Sequence variants of a nanobody designed against a bacterial NifU domain

The starting design was a 115-residue nanobody modelled against a bacterial NIF system FeS cluster assembly NifU C-terminal domain-containing protein, which it met with both its CDR loops and its framework.

Target sequence: MNNEIVQKIKDTIEKTRFILQQDGGDIEFVDYKDGIVYVKMQGACVGCSAMNVTLYDGIESILIAEVPEVIGVEPV

Starting binder sequence: QLQLVESGGGLVQAGGSMRLSCAASRNIEDAVVGWHRQAPGKQRELVAKIFGDVPGYADSVKGRFTISRDNTKNTVYLQMNSLKVEDTAVYYCAARFPKYREYYWGQGTQVTVSS

Here is the predicted structure of the unmutated complex.
Amino acid sequence: MNNEIVQKIKDTIEKTRFILQQDGGDIEFVDYKDGIVYVKMQGACVGCSAMNVTLYDGIESILIAEVPEVIGVEPV
Amino acid sequence: QLQLVESGGGLVQAGGSMRLSCAASRNIEDAVVGWHRQAPGKQRELVAKIFGDVPGYADSVKGRFTISRDNTKNTVYLQMNSLKVEDTAVYYCAARFPKYREYYWGQGTQVTVSS
Repeated sequence: MNNEIVQKIKDTIEKTRFILQQDGGDIEFVDYKDGIVYVKMQGACVGCSAMNVTLYDGIESILIAEVPEVIGVEPV
Repeated sequence: QLQLVESGGGLVQAGGSMRLSCAASRNIEDAVVGWHRQAPGKQRELVAKIFGDVPGYADSVKGRFTISRDNTKNTVYLQMNSLKVEDTAVYYCAARFPKYREYYWGQGTQVTVSS
């Protein structure tokens, strides 16, 4: 596993955590494989449609823009 | 739903150039399309991606590889210049559709760079 890529992913996620924390949620890095960042979503709204919008329209877009080796995000 | 077929691989001397093609069975304008490679004994890595008209490159290939797309042919290309022996790998095309949360892979094409 390339630790440099994983560290950039973790750093980018850390910069975005406040988006979820404002609503009582959180996000944790789990793994990176084949261009996909796997994350664990935490909080009262795990799996609801509002959380999906934040993850895919917000956090995924930031990761794709900031980390060239990222093509997408998946919750676990 | 979606089939991806890579082509254009083969044997090339170091310093040479090669163009890979990824032909899709349907429209991929809404996809993030990536080229991945897996060298022997290594984990597969994303080396280039394109979403809309915006490309991205891994540091190891930046300045040497160019990704592009032709939406009229549903095809994404990887132009590889200044090839090194370290670029030897199976190259895979993959497409992720964020709207539909779908992820599709091609079967791969071998690129071998000889010294």

In the binder's CDR3, Arg96 formed salt bridges with target Glu60 and Glu74, Arg101 lay against target Tyr56, and Tyr103 covered target Ile36 and Ile71. Val32 of CDR1 also contacted target Ile71, and Lys49 of CDR2 hydrogen-bonded to the target backbone. Framework residues His36, Arg44 and Trp105 gathered around target Asp34, while framework Leu46 met target Glu69. All structures were computed rather than measured, and the effect of each binder mutation was inferred from the predicted interface.

Compared with the starting design, the binder carrying Val33→Ala/Gly34→Tyr showed a large loss of predicted affinity. Both CDR1 residues had only grazed target Ile71, and the variant could not be placed reliably on the target. A tyrosine may not have fitted where glycine had been, but the two mutations were not separated.

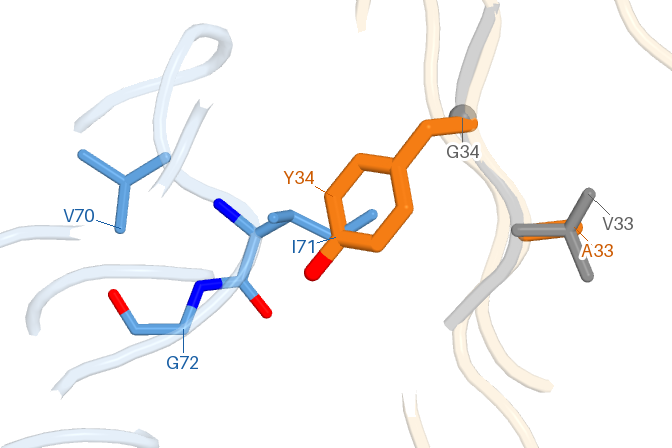
Val33→Ala/Gly34→Tyr is overlaid on the parent pose, with old side chains in gray, new ones in orange, and target Val70, Ile71 and Gly72 in blue. In every panel, a dashed line is a polar contact in that particular model; a bond that most other predictions lack is treated as absent in the text.

There was reason to expect that Arg96→Leu made binding much weaker. Besides forming its salt bridges, the arginine had hydrogen-bonded to the backbone of target Val73 and rested against target Ile36, Ile71 and Gly72. Leucine cannot supply the polar interactions, which probably explained why no credible complex emerged.

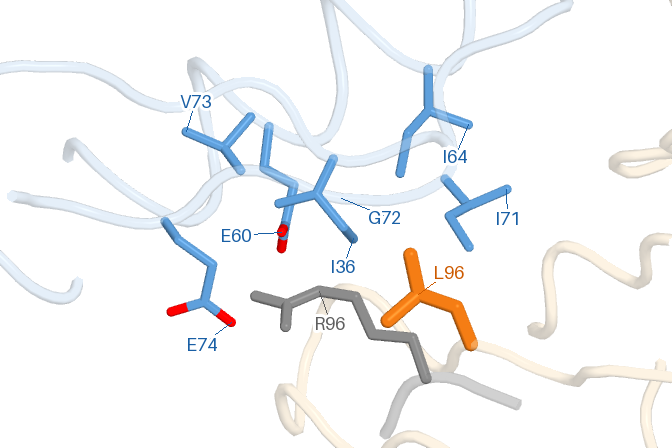
Arg96→Leu is shown with target residues including Glu60, Ile71, Val73 and Glu74.

The Tyr103→Arg variant's predicted affinity decreased sharply. The tyrosine had hydrogen-bonded to the backbone of target Asp34 and covered target Ile36 and Ile71, whereas the variant had no well-defined binding mode. A charged side chain was probably ill suited to this hydrophobic patch.

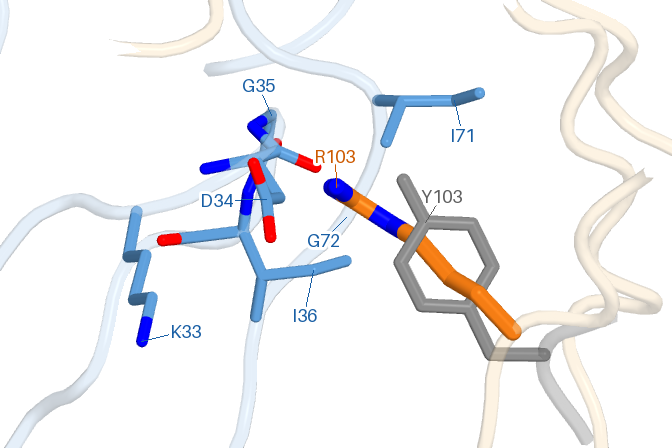
Tyr103→Arg is overlaid on the parent pose near target Asp34, Ile36 and Ile71.

Relative to the parent sequence, still the starting design, Lys49→Thr brought a large loss of computed affinity. The lysine had lain against target Pro68 and hydrogen-bonded to the backbones of target Ile64, Val67 and Val70. Threonine, short and uncharged, presumably could not reach those carbonyls, and the binder's placement became uncertain.

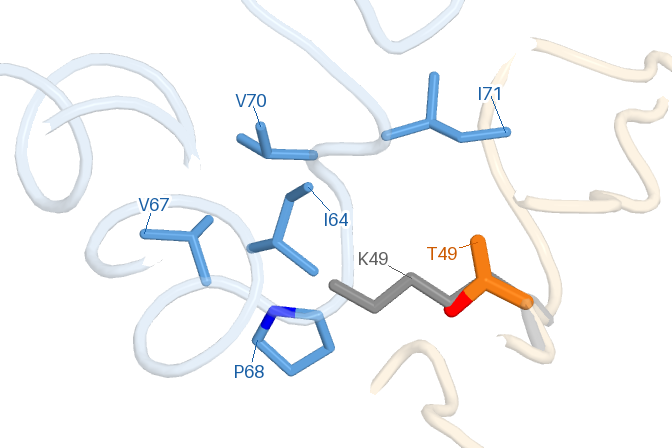
Lys49→Thr is overlaid on the parent pose near target Ile64, Val67, Pro68 and Val70.

Tyr103→Leu was expected to make binding stronger, and the variant became the parent sequence. Leucine kept the contact with target Ile36 but gave up those with target Asp34 and Ile71. Elsewhere, binder Lys49 gained contact with target Ile71, and binder Arg96 drew away from target Ile36. Together with the arginine result, this suggested that nonpolar character mattered more at position 103 than the hydrogen bond.

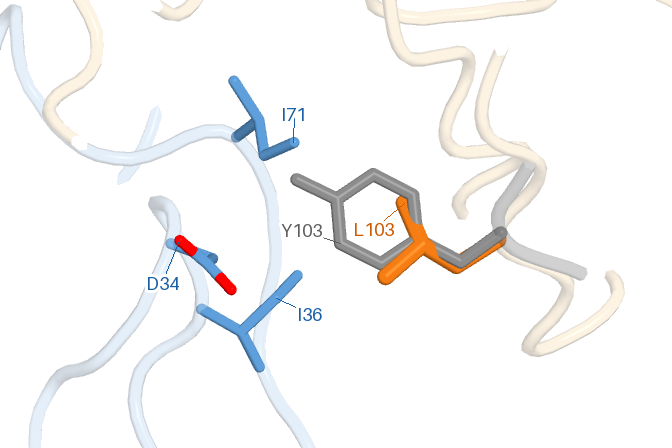
Tyr103→Leu is shown with target Asp34, Ile36 and Ile71.

The Phe51→Ser/Glu102→Asp variant's modelled affinity increased, and both mutations were carried forward. Position 51 in CDR2 only brushed target Ile64 before and after, and position 102 in CDR3 had no persistent target contact in either form. The contacts did not explain the gain, and neither mutation could be credited alone.

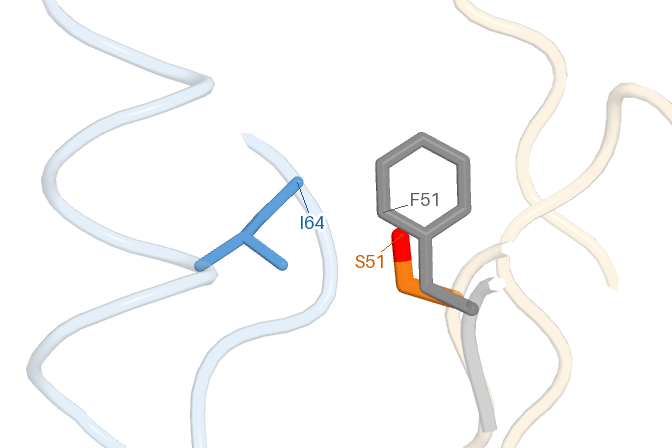
Phe51→Ser is shown with target Ile64.

Against this new parent sequence, the binder carrying Lys99→Ser showed essentially no change in predicted affinity and was not retained. Neither side chain at this CDR3 position engaged the target consistently.

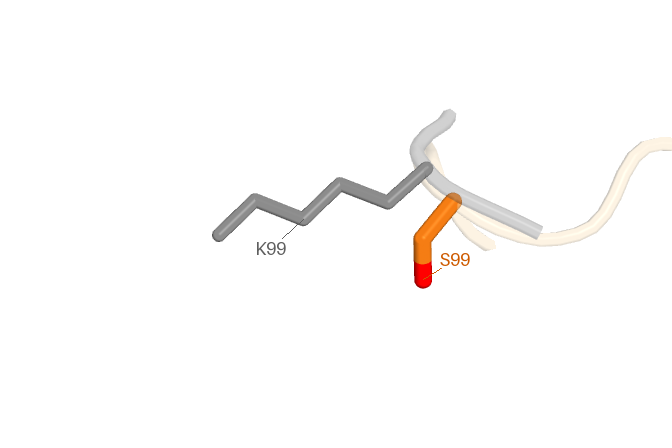
Lys99→Ser is shown with no target residue close enough to draw.

There was reason to expect that Lys49→Trp made binding far weaker. The lysine had bonded to the backbones of target Ile64, Val67 and Val70 while lying along target Pro68 and Ile71, and no dependable pose was found without it. As with threonine, the likely cause was the loss of an ammonium group able to reach several carbonyls at once.

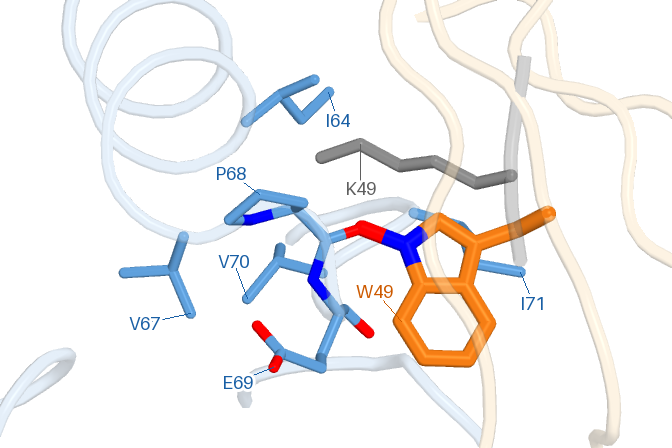
Lys49→Trp is shown with target residues including Ile64, Val67, Pro68 and Val70.

When Arg96→Leu was made in the current parent sequence, predicted affinity decreased greatly. The arginine had still paired with target Glu60 and Glu74 and bonded to the backbone of target Val73. The variant's position on the target was unresolved, suggesting that the interface still depended on these interactions.

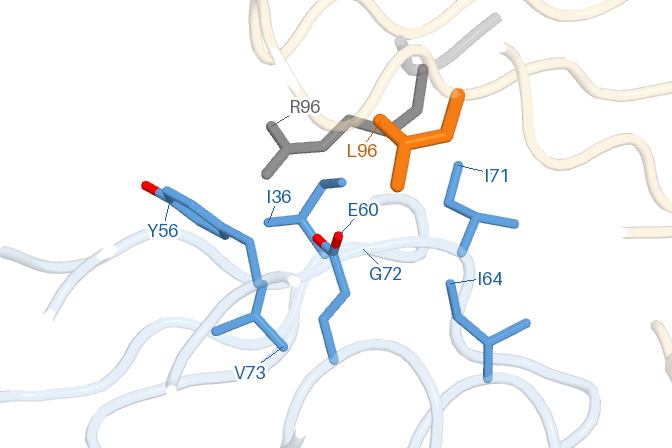
Arg96→Leu is shown with target residues including Ile36, Glu60, Ile71 and Val73.

Compared with the parent sequence, the binder carrying Tyr57→Val showed about the same computed affinity and was not kept. Both side chains at this CDR2 position merely skimmed target Pro68. Binder Asp59 came close to the like-charged target Glu69, at no evident net cost.

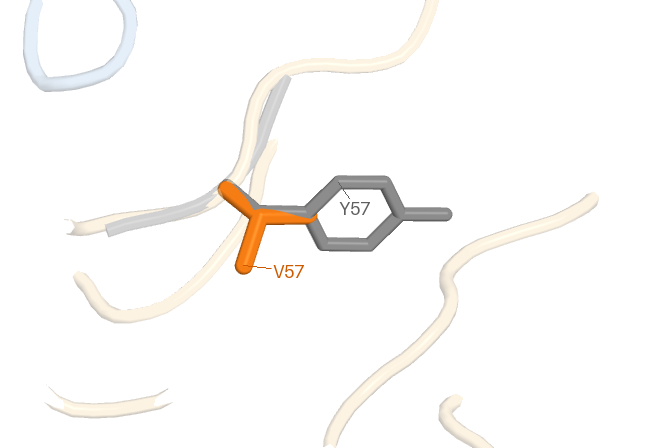
Tyr57→Val is shown with no target residue near enough to draw.

Tyr57→Val/Arg96→Leu was expected to make binding much weaker. Leu96 lacked the arginine's polar bonds and made only glancing contact with target Ile36, Ile71 and Gly72, while position 57 remained peripheral. Binder Asp59 exchanged one acidic neighbour, target Glu4, for another, target Glu69. The single mutations in this parent sequence pointed to Arg96→Leu as the main cause.

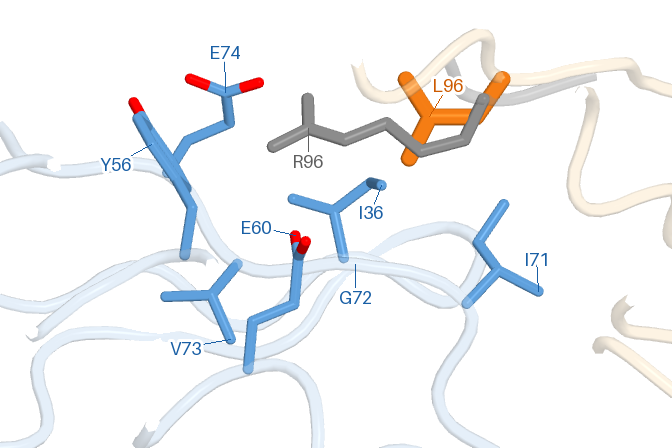
Arg96→Leu is shown with target residues including Ile36, Glu60, Ile71, Gly72 and Glu74.

The Tyr57→Val/Pro98→Gly/Tyr100→Ser variant's predicted affinity increased, and it became the parent sequence. Before and after, position 57 grazed target Pro68, position 98 grazed target Glu60, and position 100 made no lasting contact. Binder Ala58 newly settled against target Glu69. Since Tyr57→Val alone had been neutral, the CDR3 mutations probably contributed, perhaps because replacing proline with glycine let the loop rearrange, but neither was isolated.

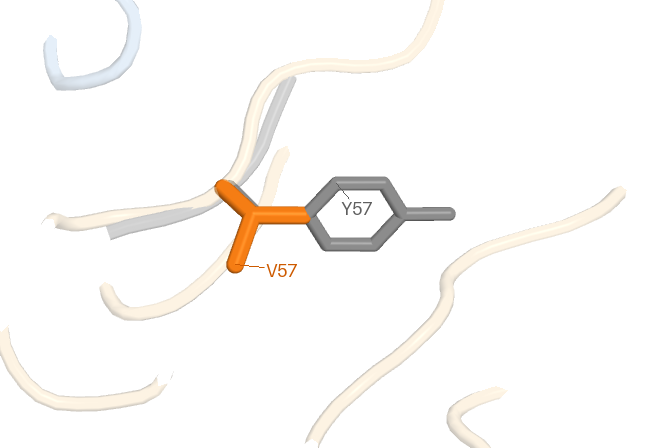
Tyr57→Val is shown without target residues, none being close enough to draw.

Relative to that parent sequence, Lys99→Ser brought a loss of modelled affinity. Neither residue held a stable contact with the target, so the contacts did not explain why a previously neutral mutation now carried a cost.

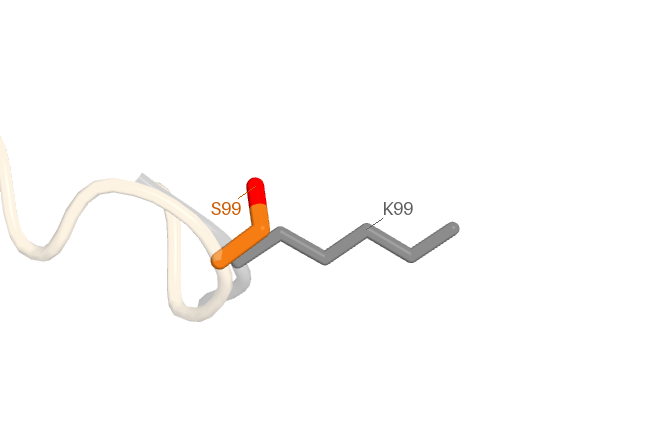
Lys99→Ser is shown with no target residue within drawing range.

There was reason to expect that Arg96→Leu, made in the same parent sequence, rendered binding stronger, and it was carried forward. Leucine lay against target Ile71, giving up the arginine's salt bridges to target Glu60 and Glu74 and its bond to the backbone of target Val73. In the resulting design, however, binder Arg101 made those same interactions. Binder Asp59 also gained a salt bridge with target Lys8 and a backbone hydrogen bond to target Glu69. The altered CDR3 may have let Arg101 serve the acidic site, which would explain why leucine was favored here after being so costly in earlier backgrounds.

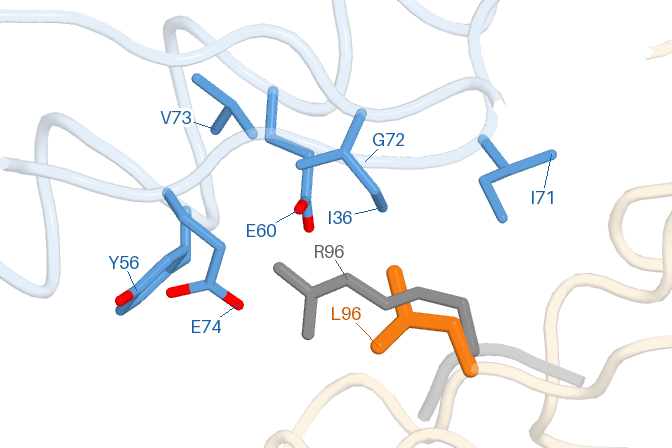
Arg96→Leu is shown with target residues including Tyr56, Glu60, Ile71, Val73 and Glu74.

The Gly56→Tyr/Arg101→Lys/Leu103→Val variant's computed affinity decreased steeply, and no reliable complex was obtained. Binder Gly56 and Leu103 had only lightly touched target Pro68 and Ile71, respectively, whereas binder Arg101 had engaged target Tyr56, Glu60, Val73 and Glu74. Lysine may have been unable to reproduce the guanidinium group's spread of hydrogen bonds, although the other mutations could also have been responsible.

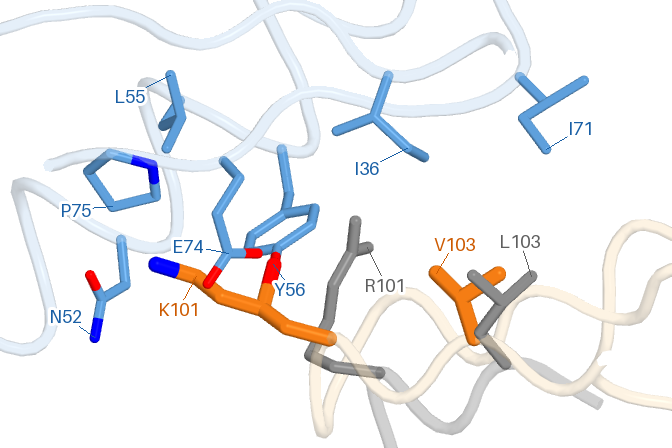
Arg101→Lys/Leu103→Val is shown with target residues including Ile36, Tyr56, Ile71 and Glu74.

Compared with the parent sequence, the binder carrying Leu96→Tyr showed a loss of predicted affinity. Tyrosine kept the contact with target Ile71, added contacts with target Ile36 and Gly72, and hydrogen-bonded to target Glu74 and the backbone of target Val73. However, binder Arg101 lost its salt bridge to target Glu74, and binder Asp59 lost its backbone bond to target Glu69. The tyrosine appeared to compete with Arg101 for the same partners.

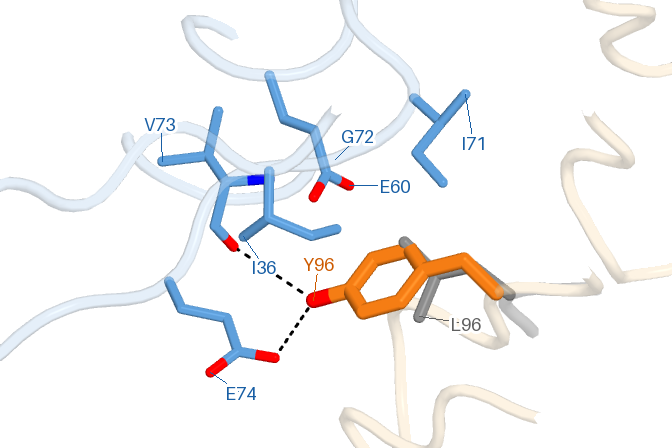
Leu96→Tyr is shown with target residues including Ile36, Ile71, Val73 and Glu74.

The best design overall carried Phe51→Ser/Tyr57→Val/Arg96→Leu/Pro98→Gly/Tyr100→Ser/Glu102→Asp/Tyr103→Leu. Its interface was modelled with confidence, and it was predicted to bind far better than the starting design.

Final binder sequence: QLQLVESGGGLVQAGGSMRLSCAASRNIEDAVVGWHRQAPGKQRELVAKISGDVPGVADSVKGRFTISRDNTKNTVYLQMNSLKVEDTAVYYCAALFGKSRDLYWGQGTQVTVSS

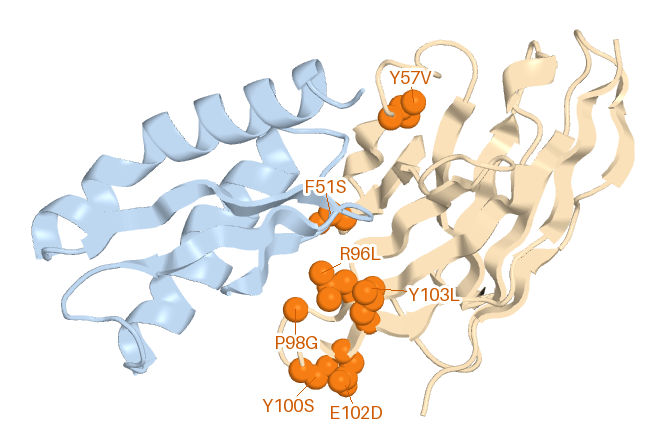
The whole final complex is shown with the target in pale blue, the binder in pale orange, and side chains that differ from the start as orange spheres.

Overall, the predictions favored a binder with two positively charged anchors. One was Lys49, reaching the backbones of target Ile64, Val67 and Val70. The other was a CDR3 arginine engaging target Glu60, Glu74 and the Val73 backbone, supplied initially by position 96 and finally by position 101. Near target Ile36 and Ile71, they favored leucine at binder position 103, and at position 96 only when Arg101 served the acidic site. The best design also kept binder His36, Arg44 and Trp105 around target Asp34, binder Val32 and Leu46 against target Ile71, and binder Asp59 paired with target Lys8, although these positions were never varied. The predictions argued against threonine or tryptophan at binder position 49, arginine at 103, tyrosine at 96, serine at 99 in the altered loop, and leaving the target's glutamate pair without an arginine.